# Side-chain variation in a nanobody directed at the tail terminator

The binder, a nanobody, covered a surface of the tail terminator protein formed by a helix near the amino terminus and the long loop that follows it. All structures and effects on binding were computed rather than measured.

Target sequence: MKPPDLHTLVAHHLAELLGVPVVSTRPEGDKVPPKFVRIISTGGAGRYGRVFQGIQLTISSYAGSAATARDLAMQVDEAMNGLPVSALPVSKVTGNTPSDDPDPDTQQARHTATYQLTTIIR

Starting binder: QVQLVETGGGLVQPGGSLRLSCTASGFTDSRSVDNWVRQAPGKGLEWLSPIVSSGRNTYYVDSVKGRFTISRDNAKNTLYLQMNSLQPDDTAVYFCARWVLSSGTYDYWFEYWGQGTQVTVSS

Residues were numbered sequentially along each chain, not by an antibody scheme. Each trial edited the best binder so far, termed the parent.

1. Introducing P50G/Y108L gave much looser predicted binding. In the parent, binder Pro50 in CDR2 lay against target Gly19, and binder Tyr108 in CDR3 against target Ser24. The variant could not be placed reliably. Glycine may have relaxed a backbone that proline had restrained, but the edits were not separated.

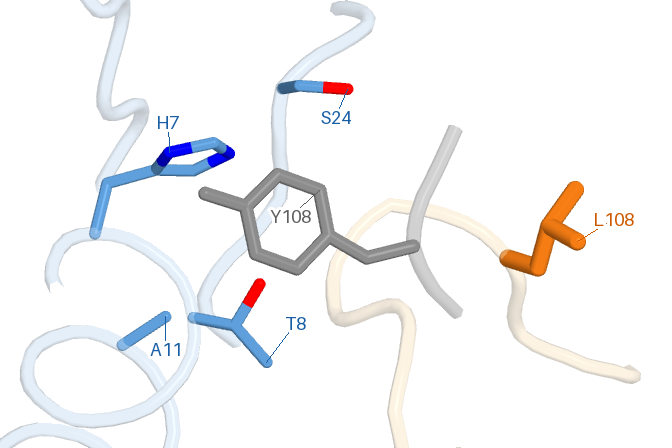
Y108L is shown near target His7, Thr8, Ala11 and Ser24, with the old side chain gray, the new one orange and target residues blue. In every panel, a dashed line is a polar contact in that particular model; the text follows the consensus of the predictions, so the two can differ.

2. In the calculations, V52Y/W109I appeared to compromise binding severely. Binder Val52 in CDR2 had rested on target Glu16 and Gly19, while binder Trp109 in CDR3 had covered target Val22 and Val23 and hydrogen-bonded to the Val22 backbone. No dependable pose emerged. Isoleucine's side chain cannot make that bond, and tyrosine may have crowded the end of the helix.

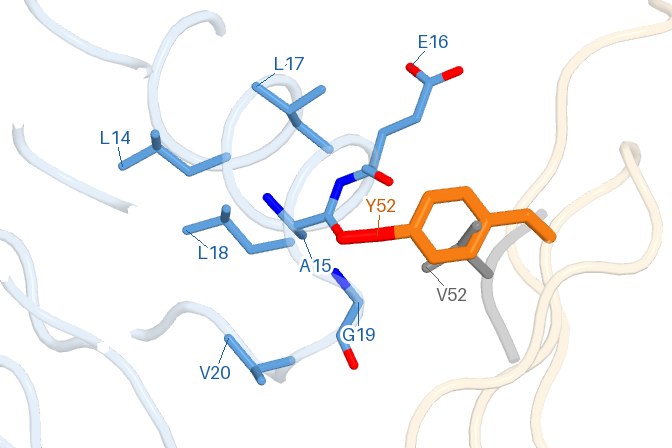
V52Y is shown beside target Ala15, Glu16 and Gly19.

3. Introducing R56T into the binder lowered its predicted affinity. Arg56 in CDR2 had hydrogen-bonded to the backbone of target Leu17. Threonine was probably too short to reach it, although the variant's placement was uncertain.

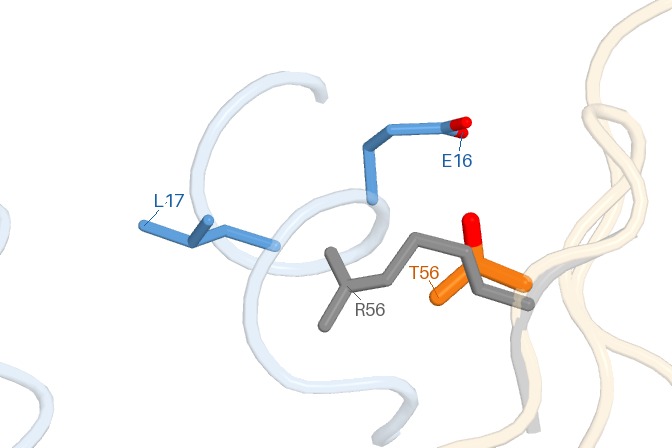
R56T is shown with target Glu16 and Leu17.

4. P50S/T58I was a large loss for modelled binding. Binder Pro50 had contacted target Gly19, and its CDR2 neighbour Thr58 had grazed target Leu18 and Gly19. The new contacts could not be established. A second loss involving proline suggested that its ring mattered, without excluding a cost from isoleucine.

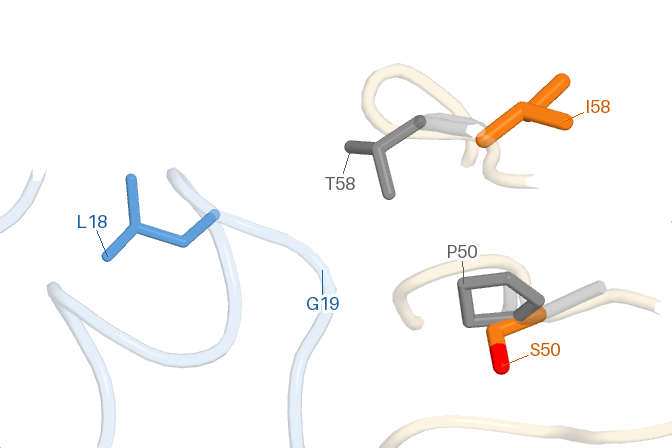
P50S/T58I is overlaid on the parent's pose, near target Leu18 and Gly19.

5. Set against the parent, the S32Y variant was inferior in predicted binding. Binder Ser32 in CDR1 had no persistent contact with the target, and the variant had no trustworthy pose, so contacts did not explain the result.

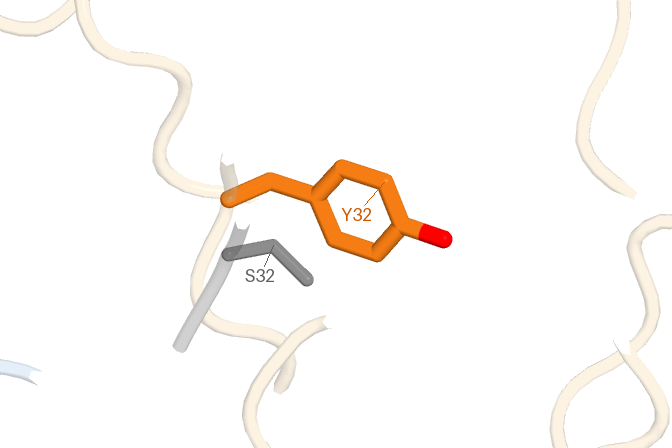
S32Y is shown with no target residue close enough to be drawn.

6. Computed binding after Y59E/E111F was better than that of the parent. Binder Tyr59 in CDR2 had leaned on target Lys35, and glutamate replaced that contact with a salt bridge. Binder position 111 in CDR3 only brushed target Lys31 before and after, while framework Trp47 lost contact with that lysine. Charge pairing was a plausible contributor, though neither edit was tested alone. Both were carried forward.

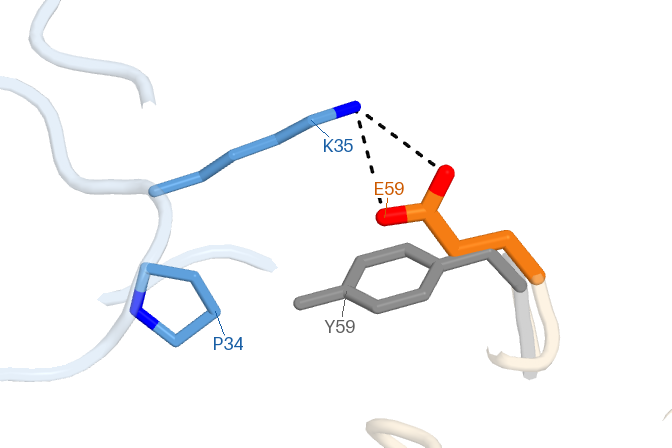
Y59E is shown with target Pro34 and Lys35.

7. With R31K/L101Y introduced, predicted binding tightened. Binder Arg31 in CDR1 had packed against and hydrogen-bonded to target His12, whereas lysine made no lasting contact. In CDR3, Tyr101 kept leucine's contact with His12, reached target Ala15 and hydrogen-bonded to target Glu16. Its ring and hydroxyl may have offset the lost arginine contacts by engaging more of the helix. This variant became the parent.

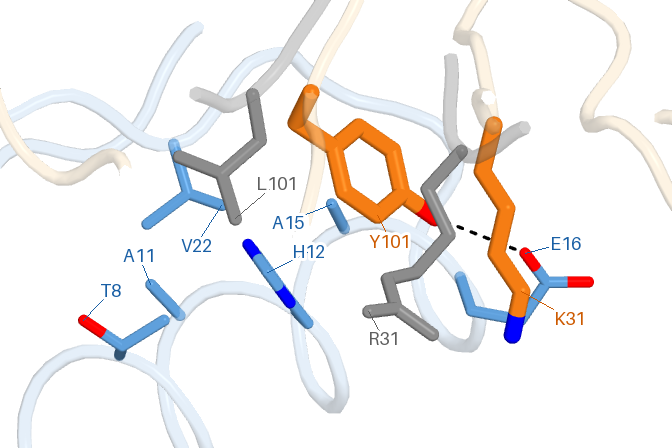
R31K/L101Y is shown with target His12, Ala15 and Glu16.

8. R56E appeared to weaken binding in the model. Binder Arg56 had bonded to the backbone of target Leu17, but glutamate found no stable partner. As with threonine, the loss suggested a need for a long hydrogen-bond donor, and an acid may also have been repelled by target Glu16.

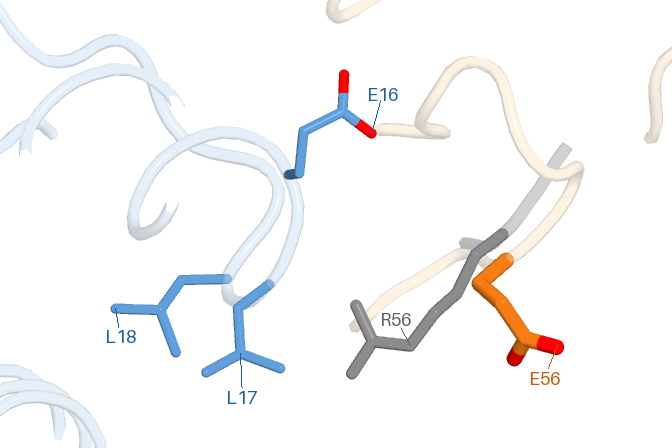
R56E is shown near target Glu16, Leu17 and Leu18.

9. Introducing W99V/Y101L into CDR3 sharply lowered predicted affinity. Binder Trp99 had spanned target Ala15, Pro21, Val22 and Val23, whereas valine only skimmed Pro21 and Val22. Binder Leu101 retained target His12, adding a hydrogen bond from its own backbone, but gave up target Ala15 and Glu16. Either smaller side chain could have been responsible on this evidence.

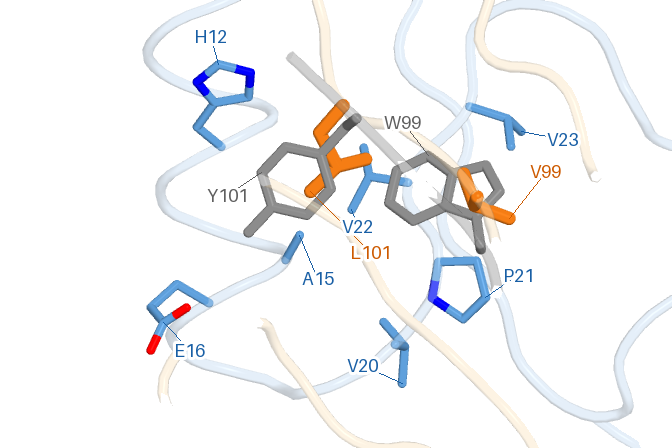
W99V/Y101L is shown with target His12, Ala15, Glu16 and Pro21 to Val23.

10. Y106I/Y108L made little difference to computed binding. In CDR3, Ile106 kept a backbone hydrogen bond to target Ser24 and added packing against target His7, Ala11, Val23 and Ser24. Binder position 108 had no sustained contact in either form. The added packing brought no evident benefit, and the parent was retained.

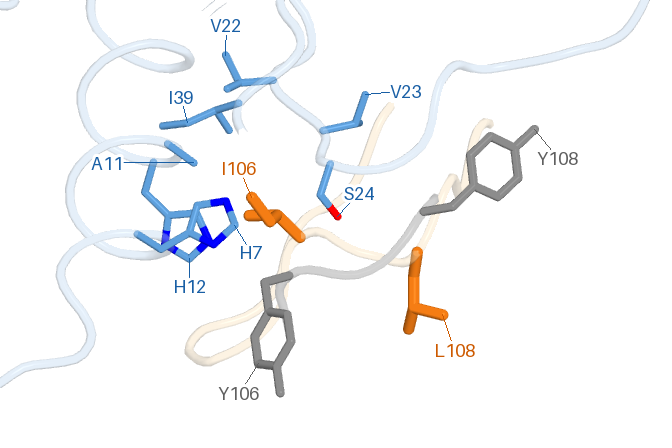
Y106I/Y108L is shown near target His7, Ala11, Val23 and Ser24.

11. Compared with the parent, the W99V variant was superior in predicted binding. Binder Val99 kept only target Val23 from tryptophan's broad footprint, and the pose shifted. In CDR1, Lys31 now met target His12, and Val33 met target Ala15 and Pro21. Binder Glu59 lost its salt bridge, and binder Tyr101 bonded to the backbone of target Val22 instead of to Glu16. Removing bulk may have let the binder settle more favourably. W99V was carried forward, and the comparison implicated Y101L in the loss in trial 9.

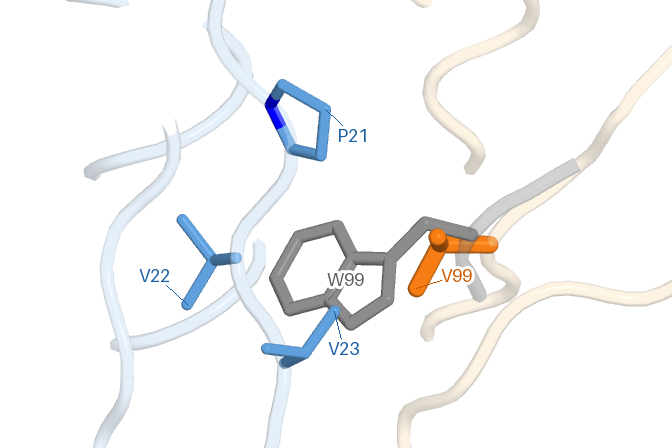
W99V is shown with target Pro21, Val22 and Val23, the old binder overlaid on the new pose.

12. S53G/G104A appeared neutral for modelled binding. In CDR2, Gly53 lost serine's hydrogen bonds to target His12 and Glu16 but kept its backbone bond to Glu16. In CDR3, Ala104 lost glycine's backbone bond to target Asp5, and binder Thr105 and Trp109 lost bonds to target Thr8. These bonds may have offered little advantage over bonding to water. The parent was kept.

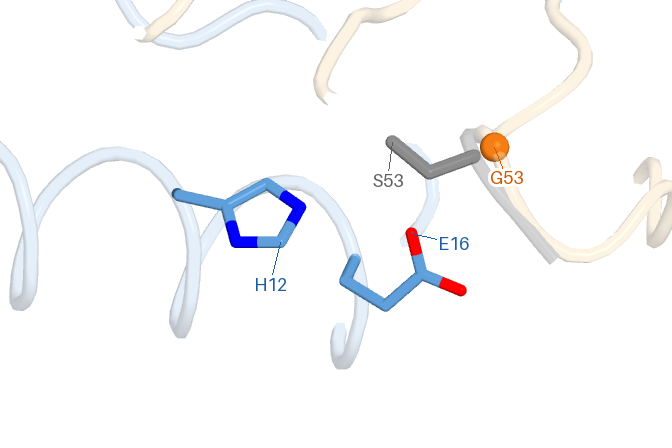
S53G is shown with target His12 and Glu16.

13. Placing Y101L/D107L in CDR3 greatly reduced expected affinity. Binder Tyr101 had contacted target Ala11, His12, Ala15 and Val22, whereas leucine reached only Ala11 and His12 and lost the bond to the Val22 backbone. Binder Leu107 kept a backbone bond to target Ser24 and added packing there and on target His7, Thr8 and Ala11. The result agreed with a need for tyrosine bridging helix and loop, although D107L was not isolated.

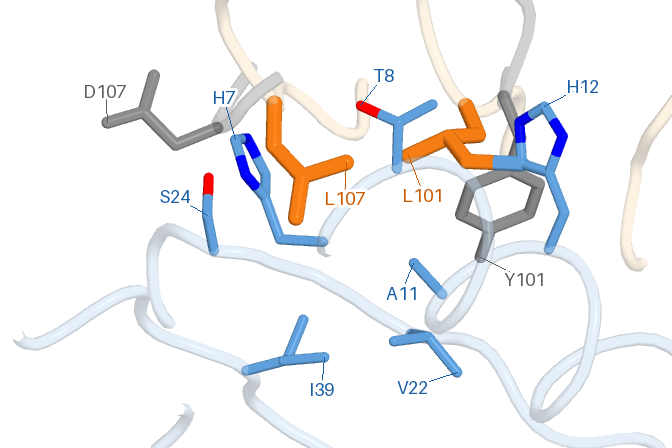
Y101L/D107L is shown with target His7, Ala11, His12, Val22 and Ser24.

14. V99A/Y101N amounted to a loss for predicted binding. Binder Ala99 no longer reached target Val23, and binder Asn101, although hydrogen-bonded to target His12, abandoned tyrosine's other partners. The pose moved, taking binder Val33 off target Val20 and Pro21. Reduced nonpolar contact probably outweighed the return of the salt bridge from binder Glu59.

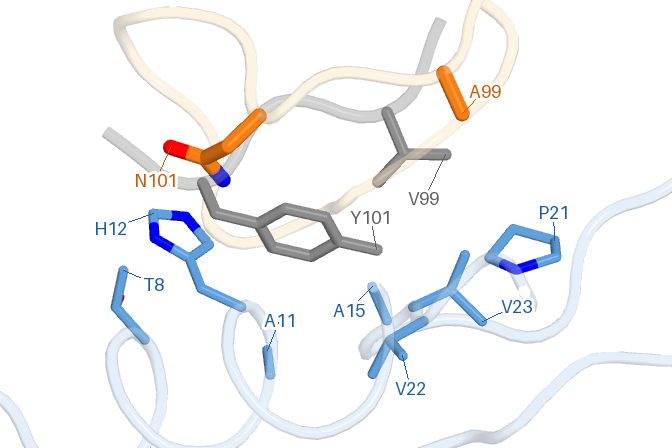
V99A/Y101N is shown near target His12, Ala15, Val22 and Val23.

15. Computed binding after K31L/P50S was worse than that of the parent. Binder Leu31 still met target His12, and binder Ser50, like proline, scarcely touched target Gly19. Elsewhere, binder Val33 lost target Ala15 and Val20, and binder Val52 lost Gly19, although binder Asn57 gained bonds to the target backbone. An indirect effect of removing proline would fit trials 1 and 4, but remained unproven.

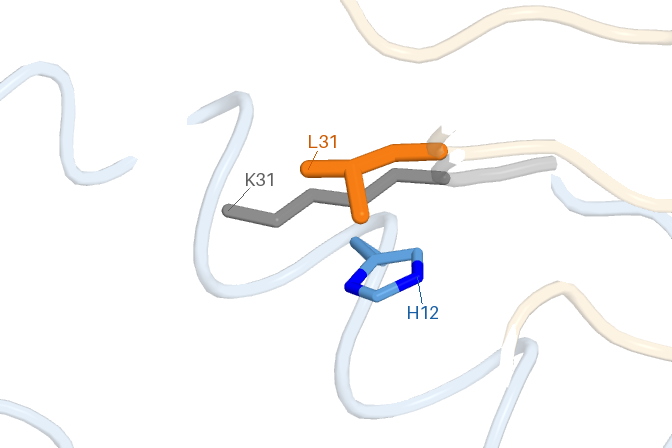
K31L is shown beside target His12.

16. Introducing V52F gave far looser predicted binding. Binder Phe52 kept valine's contacts with target Glu16 and Gly19 and added Ala15. However, binder Val33 lost target Ala15 and Val20, and binder Ser53 lost its bond to target His12. The ring probably displaced its neighbours, as tyrosine may have done in trial 2.

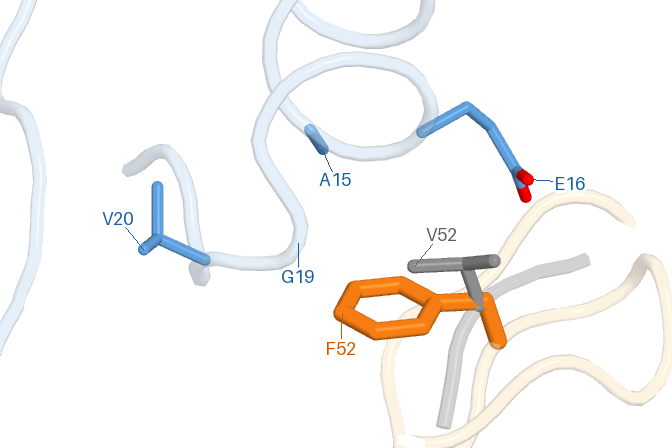
V52F is shown with target Ala15, Glu16, Gly19 and Val20.

The best design was that of trial 11, which carried R31K/Y59E/W99V/L101Y/E111F and ranked far above the start in predicted binding. Its interface was modelled with confidence.

Final binder: QVQLVETGGGLVQPGGSLRLSCTASGFTDSKSVDNWVRQAPGKGLEWLSPIVSSGRNTEYVDSVKGRFTISRDNAKNTLYLQMNSLQPDDTAVYFCARVVYSSGTYDYWFFYWGQGTQVTVSS

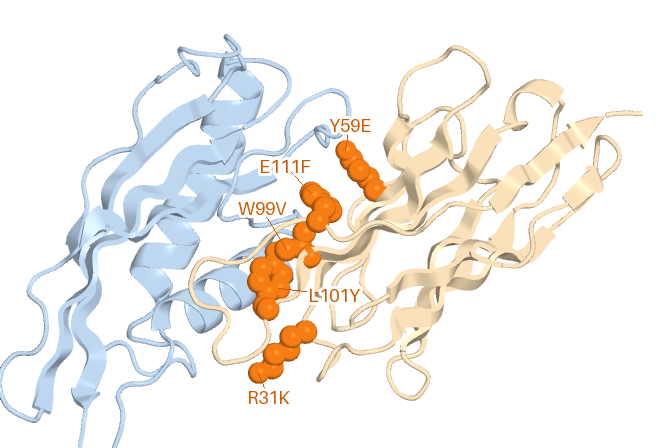
The final complex is shown with the target pale blue, the binder pale orange and side chains that differ from the start as orange spheres.

Overall, the predictions favoured a binder that engaged the target's helix and loop together. The clearest preferences were tyrosine at binder position 101, lying along the helix and bonding to the target Val22 backbone, and valine rather than tryptophan at 99, against target Val23. In CDR2, they favoured a compact valine at 52, arginine at 56 to reach the backbone at the helix end and, less certainly, proline at 50. Binder Val33, Trp47, Trp109 and Phe111 supplied further nonpolar contact with the target's valine- and proline-rich loop, though their separate contributions were untested. The changes to avoid were aromatic bulk at 52, short or acidic side chains at 56 and smaller replacements for Tyr101. Extra contacts or a salt bridge elsewhere did not make up for losing that tyrosine.